The target was the CBM39 domain of the beta-1,3-glucan-binding protein from Hyphantria cunea: YQVPQVTVQALKPRGFKASIPDSPSVSLFVFQGNINRAISKSDIGTISGEILKAKDGRWTFEDPNVELKVGDVVNYYVVVVSNRGGYIKDNLSFTVSALED

The starting binder was a nanobody, numbered sequentially along its chain: EVQLVESGGGLVQPGGSLTLSCAASGFLSDRRFMAWYRQAPGKKRELVAGIIGESIRYYMDSVKGRFTISRDNAKNSVYLQMNSLRAEDTAVYYCATIEIVDDDPDQAKPEALWGQGTLVTVSS

A model of the two together, with the target as the first chain:
Amino acid sequence: YQVPQVTVQALKPRGFKASIPDSPSVSLFVFQGNINRAISKSDIGTISGEILKAKDGRWTFEDPNVELKVGDVVNYYVVVVSNRGGYIKDNLSFTVSALED
Amino acid sequence: EVQLVESGGGLVQPGGSLTLSCAASGFLSDRRFMAWYRQAPGKKRELVAGIIGESIRYYMDSVKGRFTISRDNAKNSVYLQMNSLRAEDTAVYYCATIEIVDDDPDQAKPEALWGQGTLVTVSS
């Protein structure tokens, strides 16, 4: 298993989503990110959360209260836990080019 | 060889409390994900709670505020404190340890170890 491409979205008027496709072996998806600041894999981010159940074929973290604007950078890492092992993927970044709904 | 042994299951009334314990027979690094899963009859095994290191804890939504996972490295043990128990919490509870590694195809594959399970029954 390798961590899939993380899909990230900045929402209007506010909100943030990060998701990965479901896999039968996955039991936990964790997102940790900072806005316009670095993050290391030992940090808890200002955008932070975990998902223990997939919905509609995806593991989707949402934070409906995060305010982002065009030009913001979310630096982040994710942890994916499966029944065979856990994986961390770090040094990821997302630059907000547009707000979606 | 590390073996995990769960204990503390039993019969409890709704609203009651139980503490589950998981003892490891060997060394466990603080970088492993330690977790409790549960499986009710006819359902898939689901993650209930997990802990990484000493303080990073994860809970399924239905147990937040009721269950607390903790870890005692000196005793090679992990615990699940279950309060305000409900009938839907009835299941076999499994302890697991899961190695967390960087997502790098050149790294050694991580391992998972599972206990035998302890039954929790919440019934009047």
């Amino acid at each position: 298993y390798q961590v899939p491409q993380v899909t990230v979205q900045a929402l209007k008027p506010r909100g943030f989503k990060a998701s990965i496709p479901d896999s039968p072996s996955v039991s936990l998806f964790v997102f940790q990110g900072n806005i316009n600041r670095a993050i290391s894999k030992s940090d808890i981010g200002t955008i932070s959360g975990e998902i223990l159940k997939a919905k509609d074929g995806r593991w989707t973290f949402e934070d409906p209260n995060v305010e982002l604007k065009v030009g913001d950078v979310v630096n982040y890492y994710v942890v994916v836990v499966s029944n065979r092992g856990g994986y961390i993927k770090d040094n990821l970044s997302f630059t907000v080019s547009a707000l979606e709904d | 060889e590390v073996q995990l042994v769960e204990s503390g299951g039993g019969l409890v009334q709704p609203g009651g409390s139980l503490t589950l314990s998981c003892a490891a027979s060997g060394f466990l690094s603080d970088r492993r994900f330690m977790a409790w899963y549960r499986q009710a009859p006819g359902k898939k095994r689901e993650l209930v709670a997990g802990i990484i290191g000493e303080s990073i804890r994860y809970y399924m939504d239905s147990v937040k505020g009721r269950f607390t996972i903790s870890r005692d490295n000196a005793k090679n043990s992990v615990y699940l404190q279950m309060n305000s128990l409900r009938a839907e919490d009835t299941a076999v509870y499994y302890c697991a340890t899961i190695e967390i590694v960087d997502d790098d195809p050149d790294q050694a594959k991580p391992e998972a170890l599972w206990g035998q399970g302890t039954l929790v029954t919440v019934s009047s």

All structures and outcomes below were computed predictions, and none was confirmed by experiment.

The first variant combined V101T+P110H in the binder's CDR3. V101 had made backbone hydrogen bonds with target G86 and I88 while resting against Y87, and P110 had lain against target G85 and Y87. By the model, this variant was far less likely to bind, so the starting design remained the parent sequence. T101 kept the backbone bonds and added a hydrogen bond to G86, but H110 only grazed target R84 and G85, and neither new residue rested on Y87. Losing nonpolar contact with that ring may have been costly, though the two substitutions could not be judged separately.

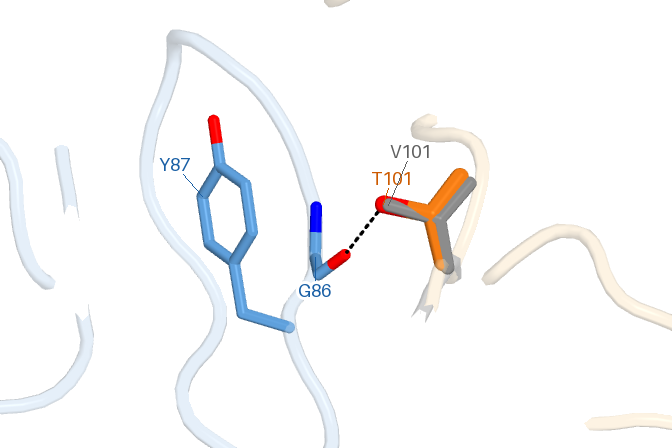
V101T is shown beside target G86 and Y87, with the old side chain gray, the new one orange and target residues blue. Throughout, dashed lines are the polar contacts of just the one model drawn; the discussion ignores those that don't recur across predictions.

E99S changed a CDR3 residue whose backbone had been hydrogen-bonded to that of target G86. The variant matched the parent sequence in silico and was not kept. Serine made the same bond, suggesting that this position worked mainly through its main chain.

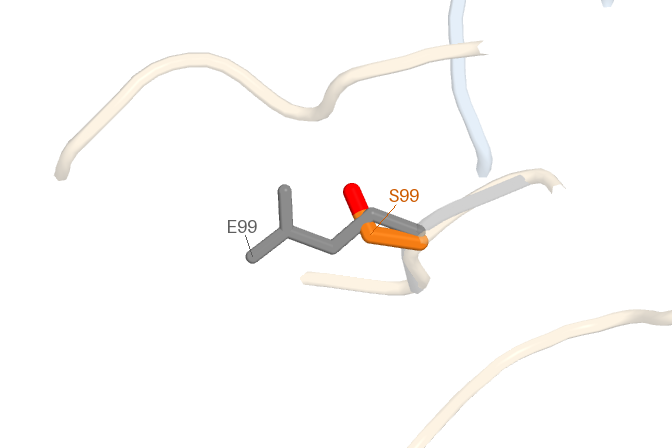
E99S is shown, with no target residue near enough to be drawn.

In CDR2, Y58W replaced a tyrosine that had touched target L28, V30 and E50. This variant underperformed by a wide margin in silico and was dropped. The model could not place the binder reliably, so there were no new contacts to interpret. The larger indole ring may simply have been too bulky for this part of the target's strands.

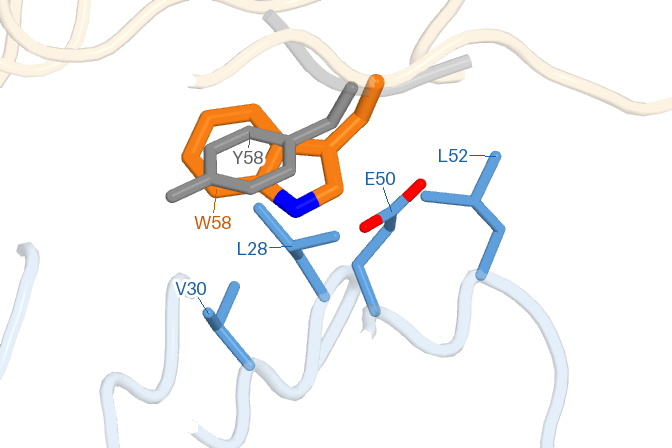
Y58W is shown with target L28, V30, E50 and L52.

Y58V+E111D altered the same tyrosine together with a CDR3 glutamate that had only brushed target R84. The pair was far more likely to bind, by the model, and became the parent sequence. V58 sat against target L28, E50 and L52, while D111 stayed at the fringe, near R84 and G85. Binder I56 also gained contact with target Q32 and E50, and binder I100 with V79. A compact hydrophobic residue at 58 plausibly let CDR2 settle closer, although neither substitution was tested alone.

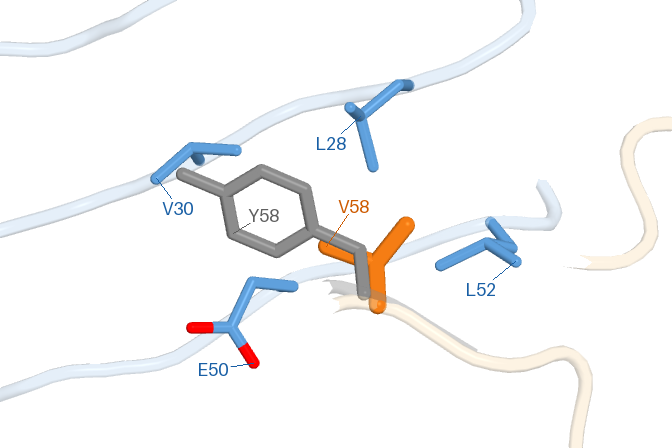
Y58V is shown against target L28, V30, E50 and L52.

A112W replaced a CDR3 alanine that had leaned on target R84. The model rated it less likely to bind, and alanine was retained. The tryptophan reached target V81 and N83 and hydrogen-bonded to the backbone of S82 and N83. In the binder's framework, however, Y37 lost target S27 and L47 lost target L28. The large ring apparently made its own contacts at the expense of the fit elsewhere.

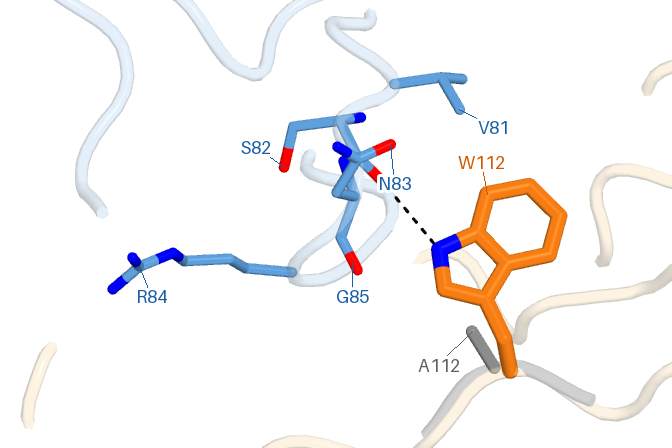
A112W is shown along target V81, S82, N83, R84 and G85.

I52W changed a CDR2 isoleucine that had made only glancing contact with target L28, V30 and V79. It underperformed heavily in silico and was set aside. W52 met target Y77, V79 and I88, and binder D111 formed a salt bridge with R84. Meanwhile, binder I56 parted from target Q32 and E50, and binder P110 from G85. Making room for the indole probably disturbed more than its new contacts repaid.

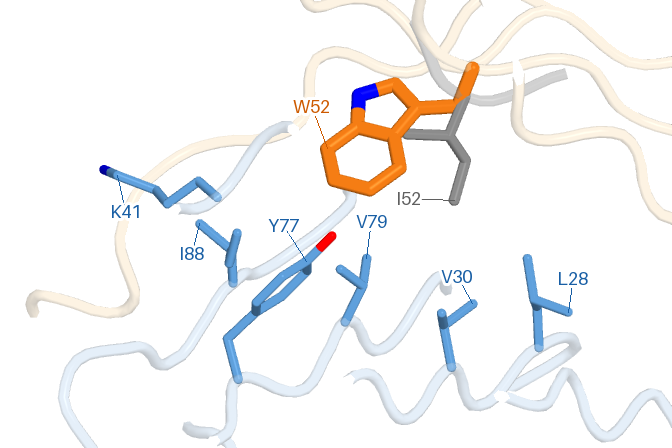
I52W is shown among target L28, V30, K41, Y77, V79 and I88.

V101Y exchanged the CDR3 valine that had rested on target Y87 and paired with the backbone of G86 and I88. The result was less likely to bind, by the model, so valine stayed. Tyrosine preserved the backbone bonds but lost the contact with Y87, as threonine had. This suggested that the position needed a compact nonpolar side chain as well as main-chain pairing.

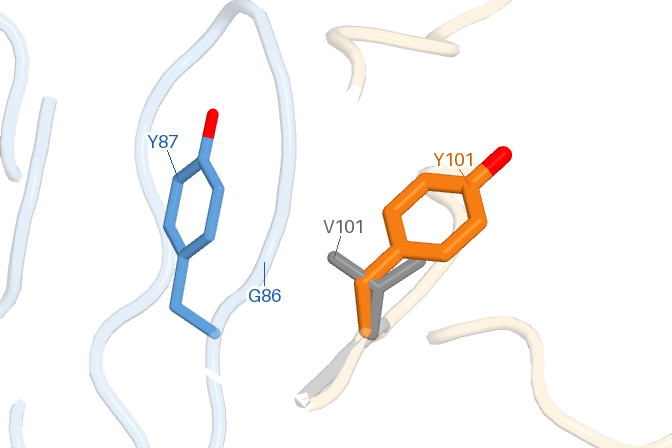
V101Y is shown next to target G86 and Y87.

I98L+P105Q changed two CDR3 residues: I98 had pressed against target V81 and G85, and P105 had skimmed Q2. The variant slightly underperformed in silico and was not carried forward. L98 lay only loosely near target V81, S82, N83 and G85, and Q105 found no lasting partner. Leucine branches farther from the backbone than isoleucine and may have fitted less snugly, but removing the proline could also have loosened the loop.

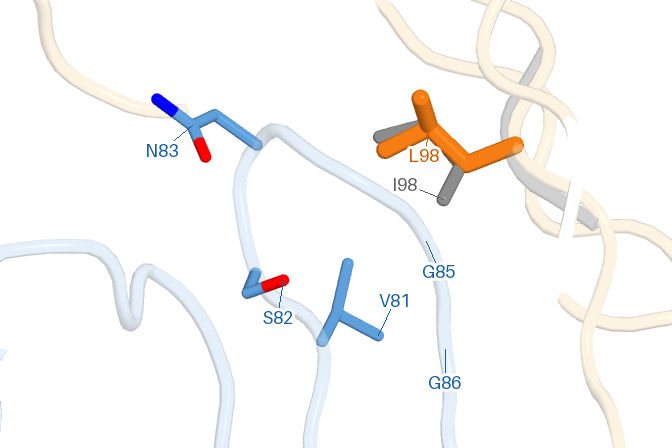
I98L is shown with target V81, S82, N83, G85 and G86.

In R31Y+E99S, the binder's CDR1 arginine had lightly touched target K41 and I88, and E99 had paired with the backbone of G86. By the model, the variant was about as likely to bind as the parent sequence, which stood. Y31 lay against I88 and hydrogen-bonded to the K41 backbone, while S99 kept its bond. Binder D102 came near the like-charged target D90, which may have offset those gains.

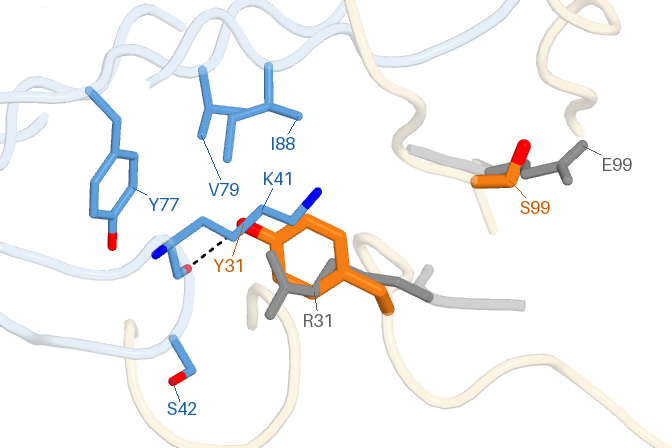
R31Y+E99S is shown with target K41, S42, Y77, V79 and I88.

P110Q replaced the CDR3 proline that had nestled against target G85 and Y87. In silico it greatly underperformed, and the proline was kept. Q110 formed a backbone hydrogen bond with target R84 but gave up both original contacts, and binder Y37, L47 and I98 also lost packing. Histidine had shed the same local contacts, so proline's rigid nonpolar ring probably both fitted this surface and held the loop in shape.

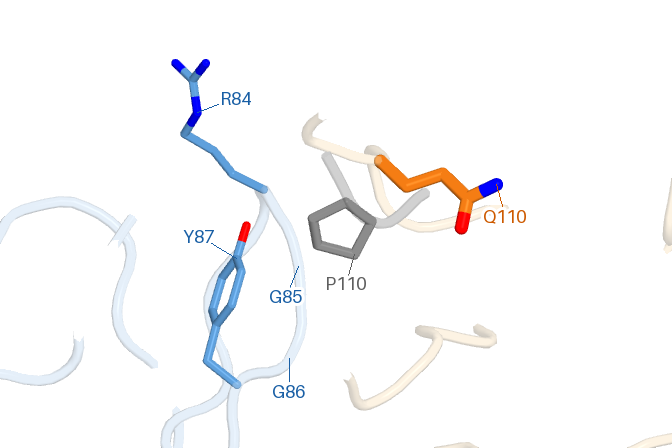
P110Q is shown beside target R84, G85, G86 and Y87.

D103S changed a CDR3 aspartate that had touched target Q2, V3 and K89 and hydrogen-bonded to the backbones of V3 and I88. The variant slightly outperformed in silico and became the parent sequence. Serine retained both hydrogen bonds and the contact with V3, while letting go of Q2 and K89. The negative charge therefore seemed dispensable, though the contacts did not explain the small gain.

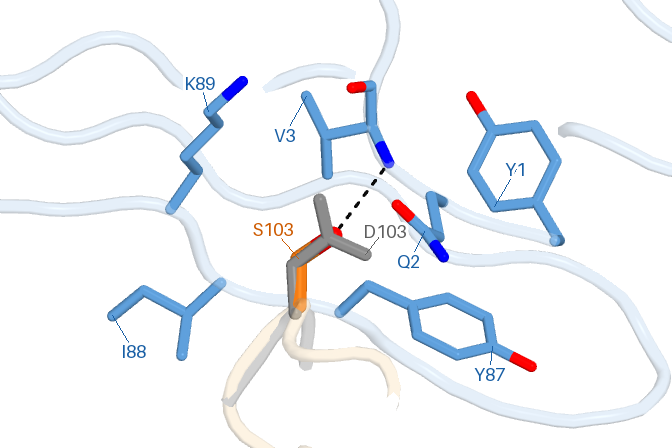
D103S is shown with target Y1, Q2, V3, Y87, I88 and K89.

E99S+S103A altered the glutamate paired with target G86 and the serine bonded to target V3 and I88. The model found the pair neither more nor less likely to bind, and it was not adopted. Both residues kept their main-chain bonds to the target strand. A103 lost the hydrogen bond to V3 but touched V3 and K89, suggesting that a small residue could serve here without a hydroxyl.

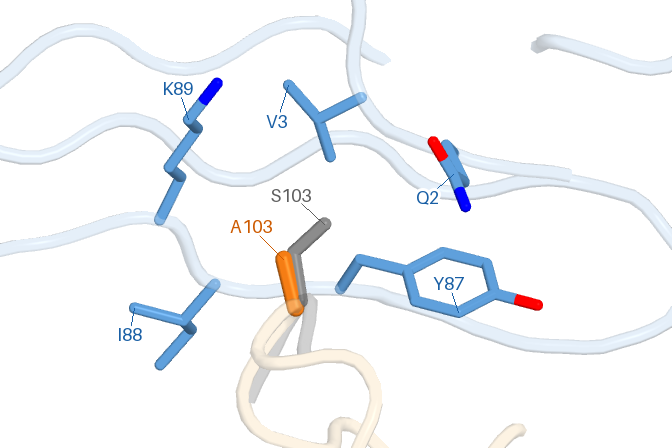
S103A is shown near target Q2, V3, Y87, I88 and K89.

Y59V replaced a CDR2 tyrosine that had only just reached target L52. Performance in silico was essentially unchanged, as was the parent sequence. Valine made equally faint contact with L52. Unlike its neighbor at 58, this position appeared to lie too far toward the edge to matter much.

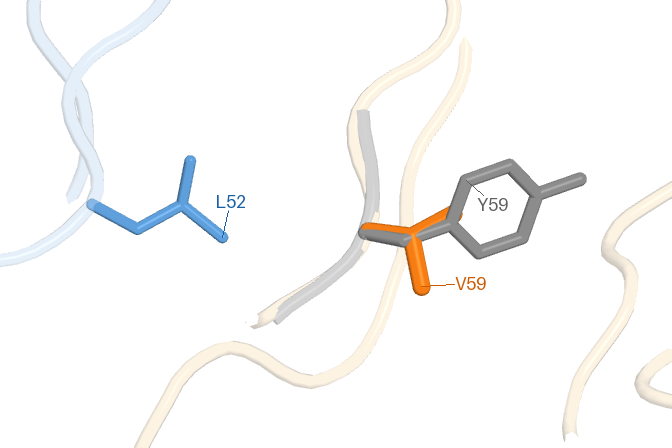
Y59V is shown with target L52.

Also in CDR2, S55I changed a serine that had touched target I44. The variant came out level with the parent sequence in silico and was left aside. Isoleucine touched the same loop residue, so the added hydrophobic surface apparently found little more to bury.

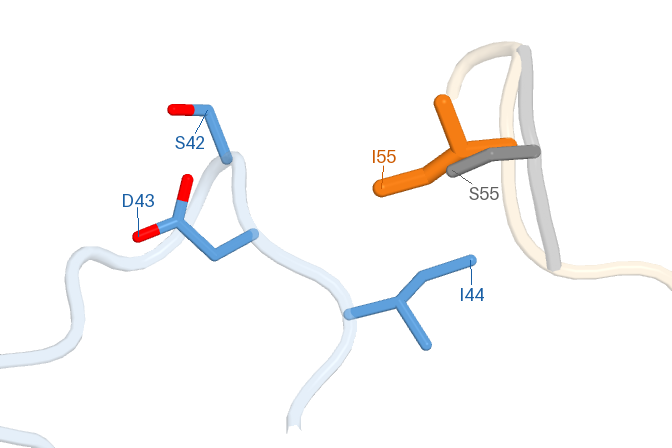
S55I is shown beside target S42, D43 and I44.

E99S was then tried alone on the current parent sequence, where the glutamate had still paired with target G86. It was about equally likely to bind, by the model, and glutamate remained. The backbone bond survived once more, supporting the view that this side chain contributed little.

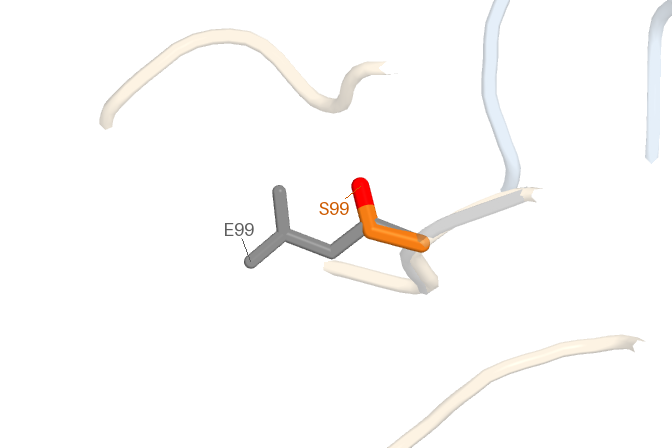
E99S is shown alone, as no target residue lay close enough to draw.

R31Y+I100S joined substitutions in CDR1 and CDR3. R31 had sat near the like-charged target K41, and I100 had been in contact with target V79, G86, Y87 and I88. The model judged the variant far less likely to bind, and it was discarded. No dependable arrangement of the complex emerged. Since Y31 had been tolerated earlier, loss of the central hydrophobic I100 was the likelier cause, although I100S was not tested alone.

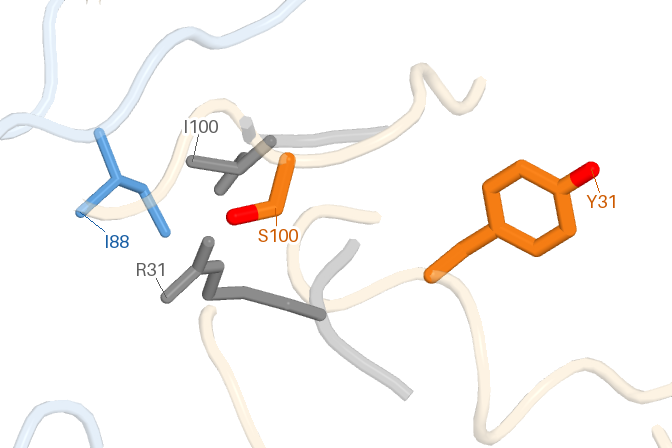
R31Y+I100S is shown with target I88, the old binder laid onto the new pose.

V101R returned to the valine that had lain on target Y87 and bonded to G86 and I88. It underperformed severely in silico, leaving the parent sequence in place. Arginine kept the backbone bonds, but both it and binder I100 lost contact with Y87. Threonine, tyrosine and arginine had each given up that ring, which pointed to valine's small, nonpolar shape as the useful feature.

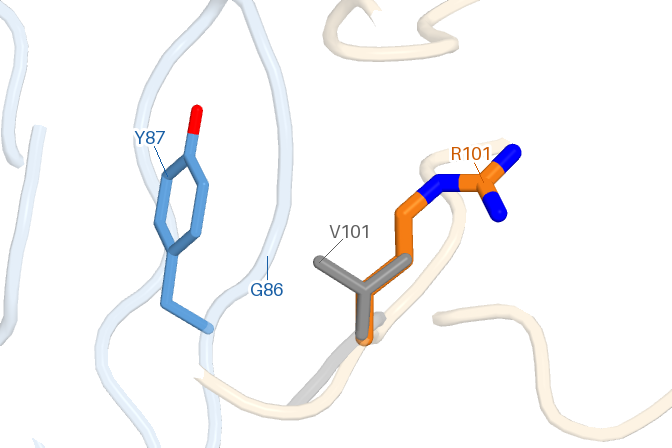
V101R is shown against target G86 and Y87.

R31Y alone replaced the CDR1 arginine that had stood close to the positive charge of target K41. This variant was slightly more likely to bind, by the model, and became the parent sequence. Tyrosine rested against K41 and I88, plausibly trading charge repulsion for contact with their nonpolar carbons. Binder D102 again approached target D90. The benefit was modest and had not appeared when R31Y accompanied E99S on an earlier parent sequence.

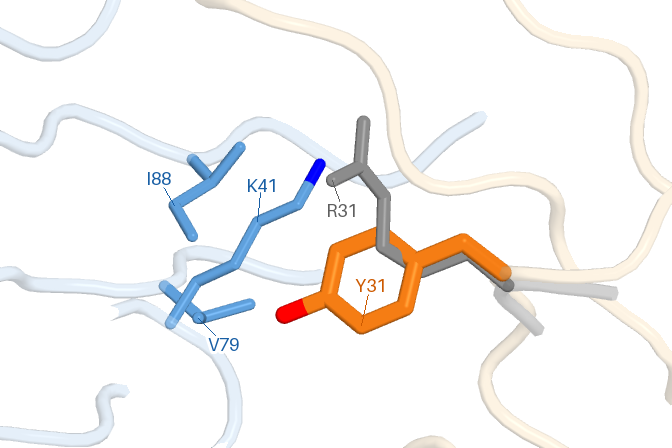
R31Y is shown with target K41, V79 and I88.

F33D+S103Q changed a CDR1 phenylalanine that had covered target L28 and V81, along with the CDR3 serine bonded to target V3 and I88. The pair underperformed markedly in silico, falling far behind, and was not kept. Q103 preserved the serine's contacts and added target Q2, whereas D33 held no stable contact. Binder Y37 also lost target S27, and binder Y31 lost I88. Putting a charge in place of an aromatic ring over a hydrophobic patch was the more plausible cause, but a share for S103Q could not be excluded.

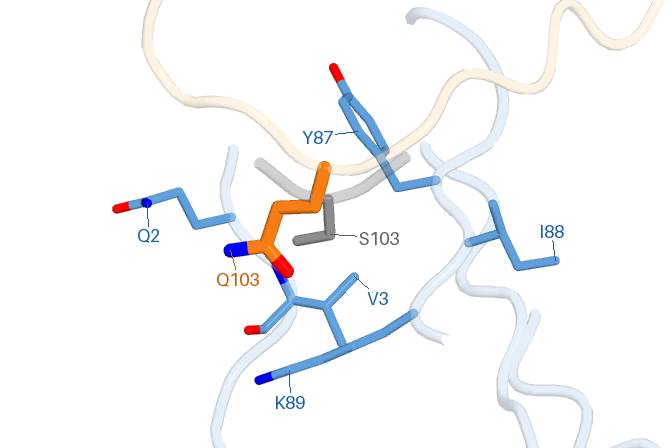
S103Q is shown among target Q2, V3, Y87, I88 and K89.

The best design overall carried R31Y+Y58V+D103S+E111D and was, by the model, far more likely to bind than the start, with a confidently predicted interface: EVQLVESGGGLVQPGGSLTLSCAASGFLSDYRFMAWYRQAPGKKRELVAGIIGESIRVYMDSVKGRFTISRDNAKNSVYLQMNSLRAEDTAVYYCATIEIVDSDPDQAKPDALWGQGTLVTVSS

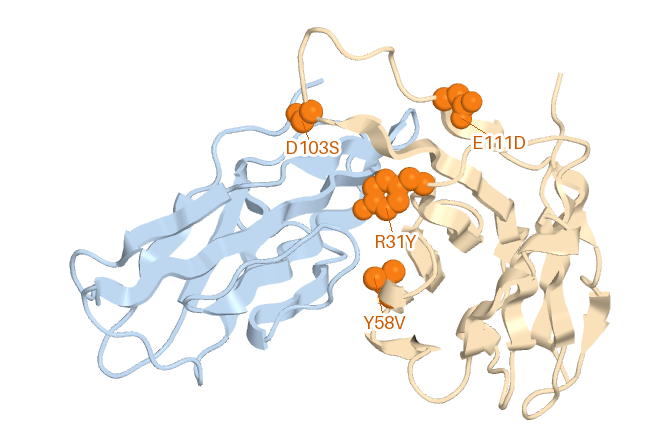
The whole final complex is shown with the target pale blue, the binder pale orange and the side chains that differ from the start as orange spheres.

Taken together, the predictions favored a binder whose CDR3 paired with the target strand from G86 to I88 through the backbone of positions 99, 101 and 103. Around that pairing they favored closely fitting nonpolar side chains: I100 across target V79 and that strand, V101 and P110 on Y87, and, less certainly, I98 on V81 and G85. Position 103 suited a small neutral residue, while 99 accepted glutamate or serine.

On the neighboring strands, the predictions favored an aromatic F33 over target L28 and V81, and a compact V58, tested only with D111, beside L28 and E50. Binder I56 supported this area at target Q32 and E50, as did framework Y37 at S27 and L47 at L28 and L52. Tyrosine at binder position 31 was mildly preferred to arginine near target K41, and the substitutions at 55 and 59 made little difference.

The predictions argued against tryptophan at binder positions 52, 58 and 112, against polar or large replacements for V101 and P110, and, on the evidence of paired substitutions, against polar or charged residues at 33 and 100. New local contacts did not make up for displacing the binder from the surfaces it already fitted.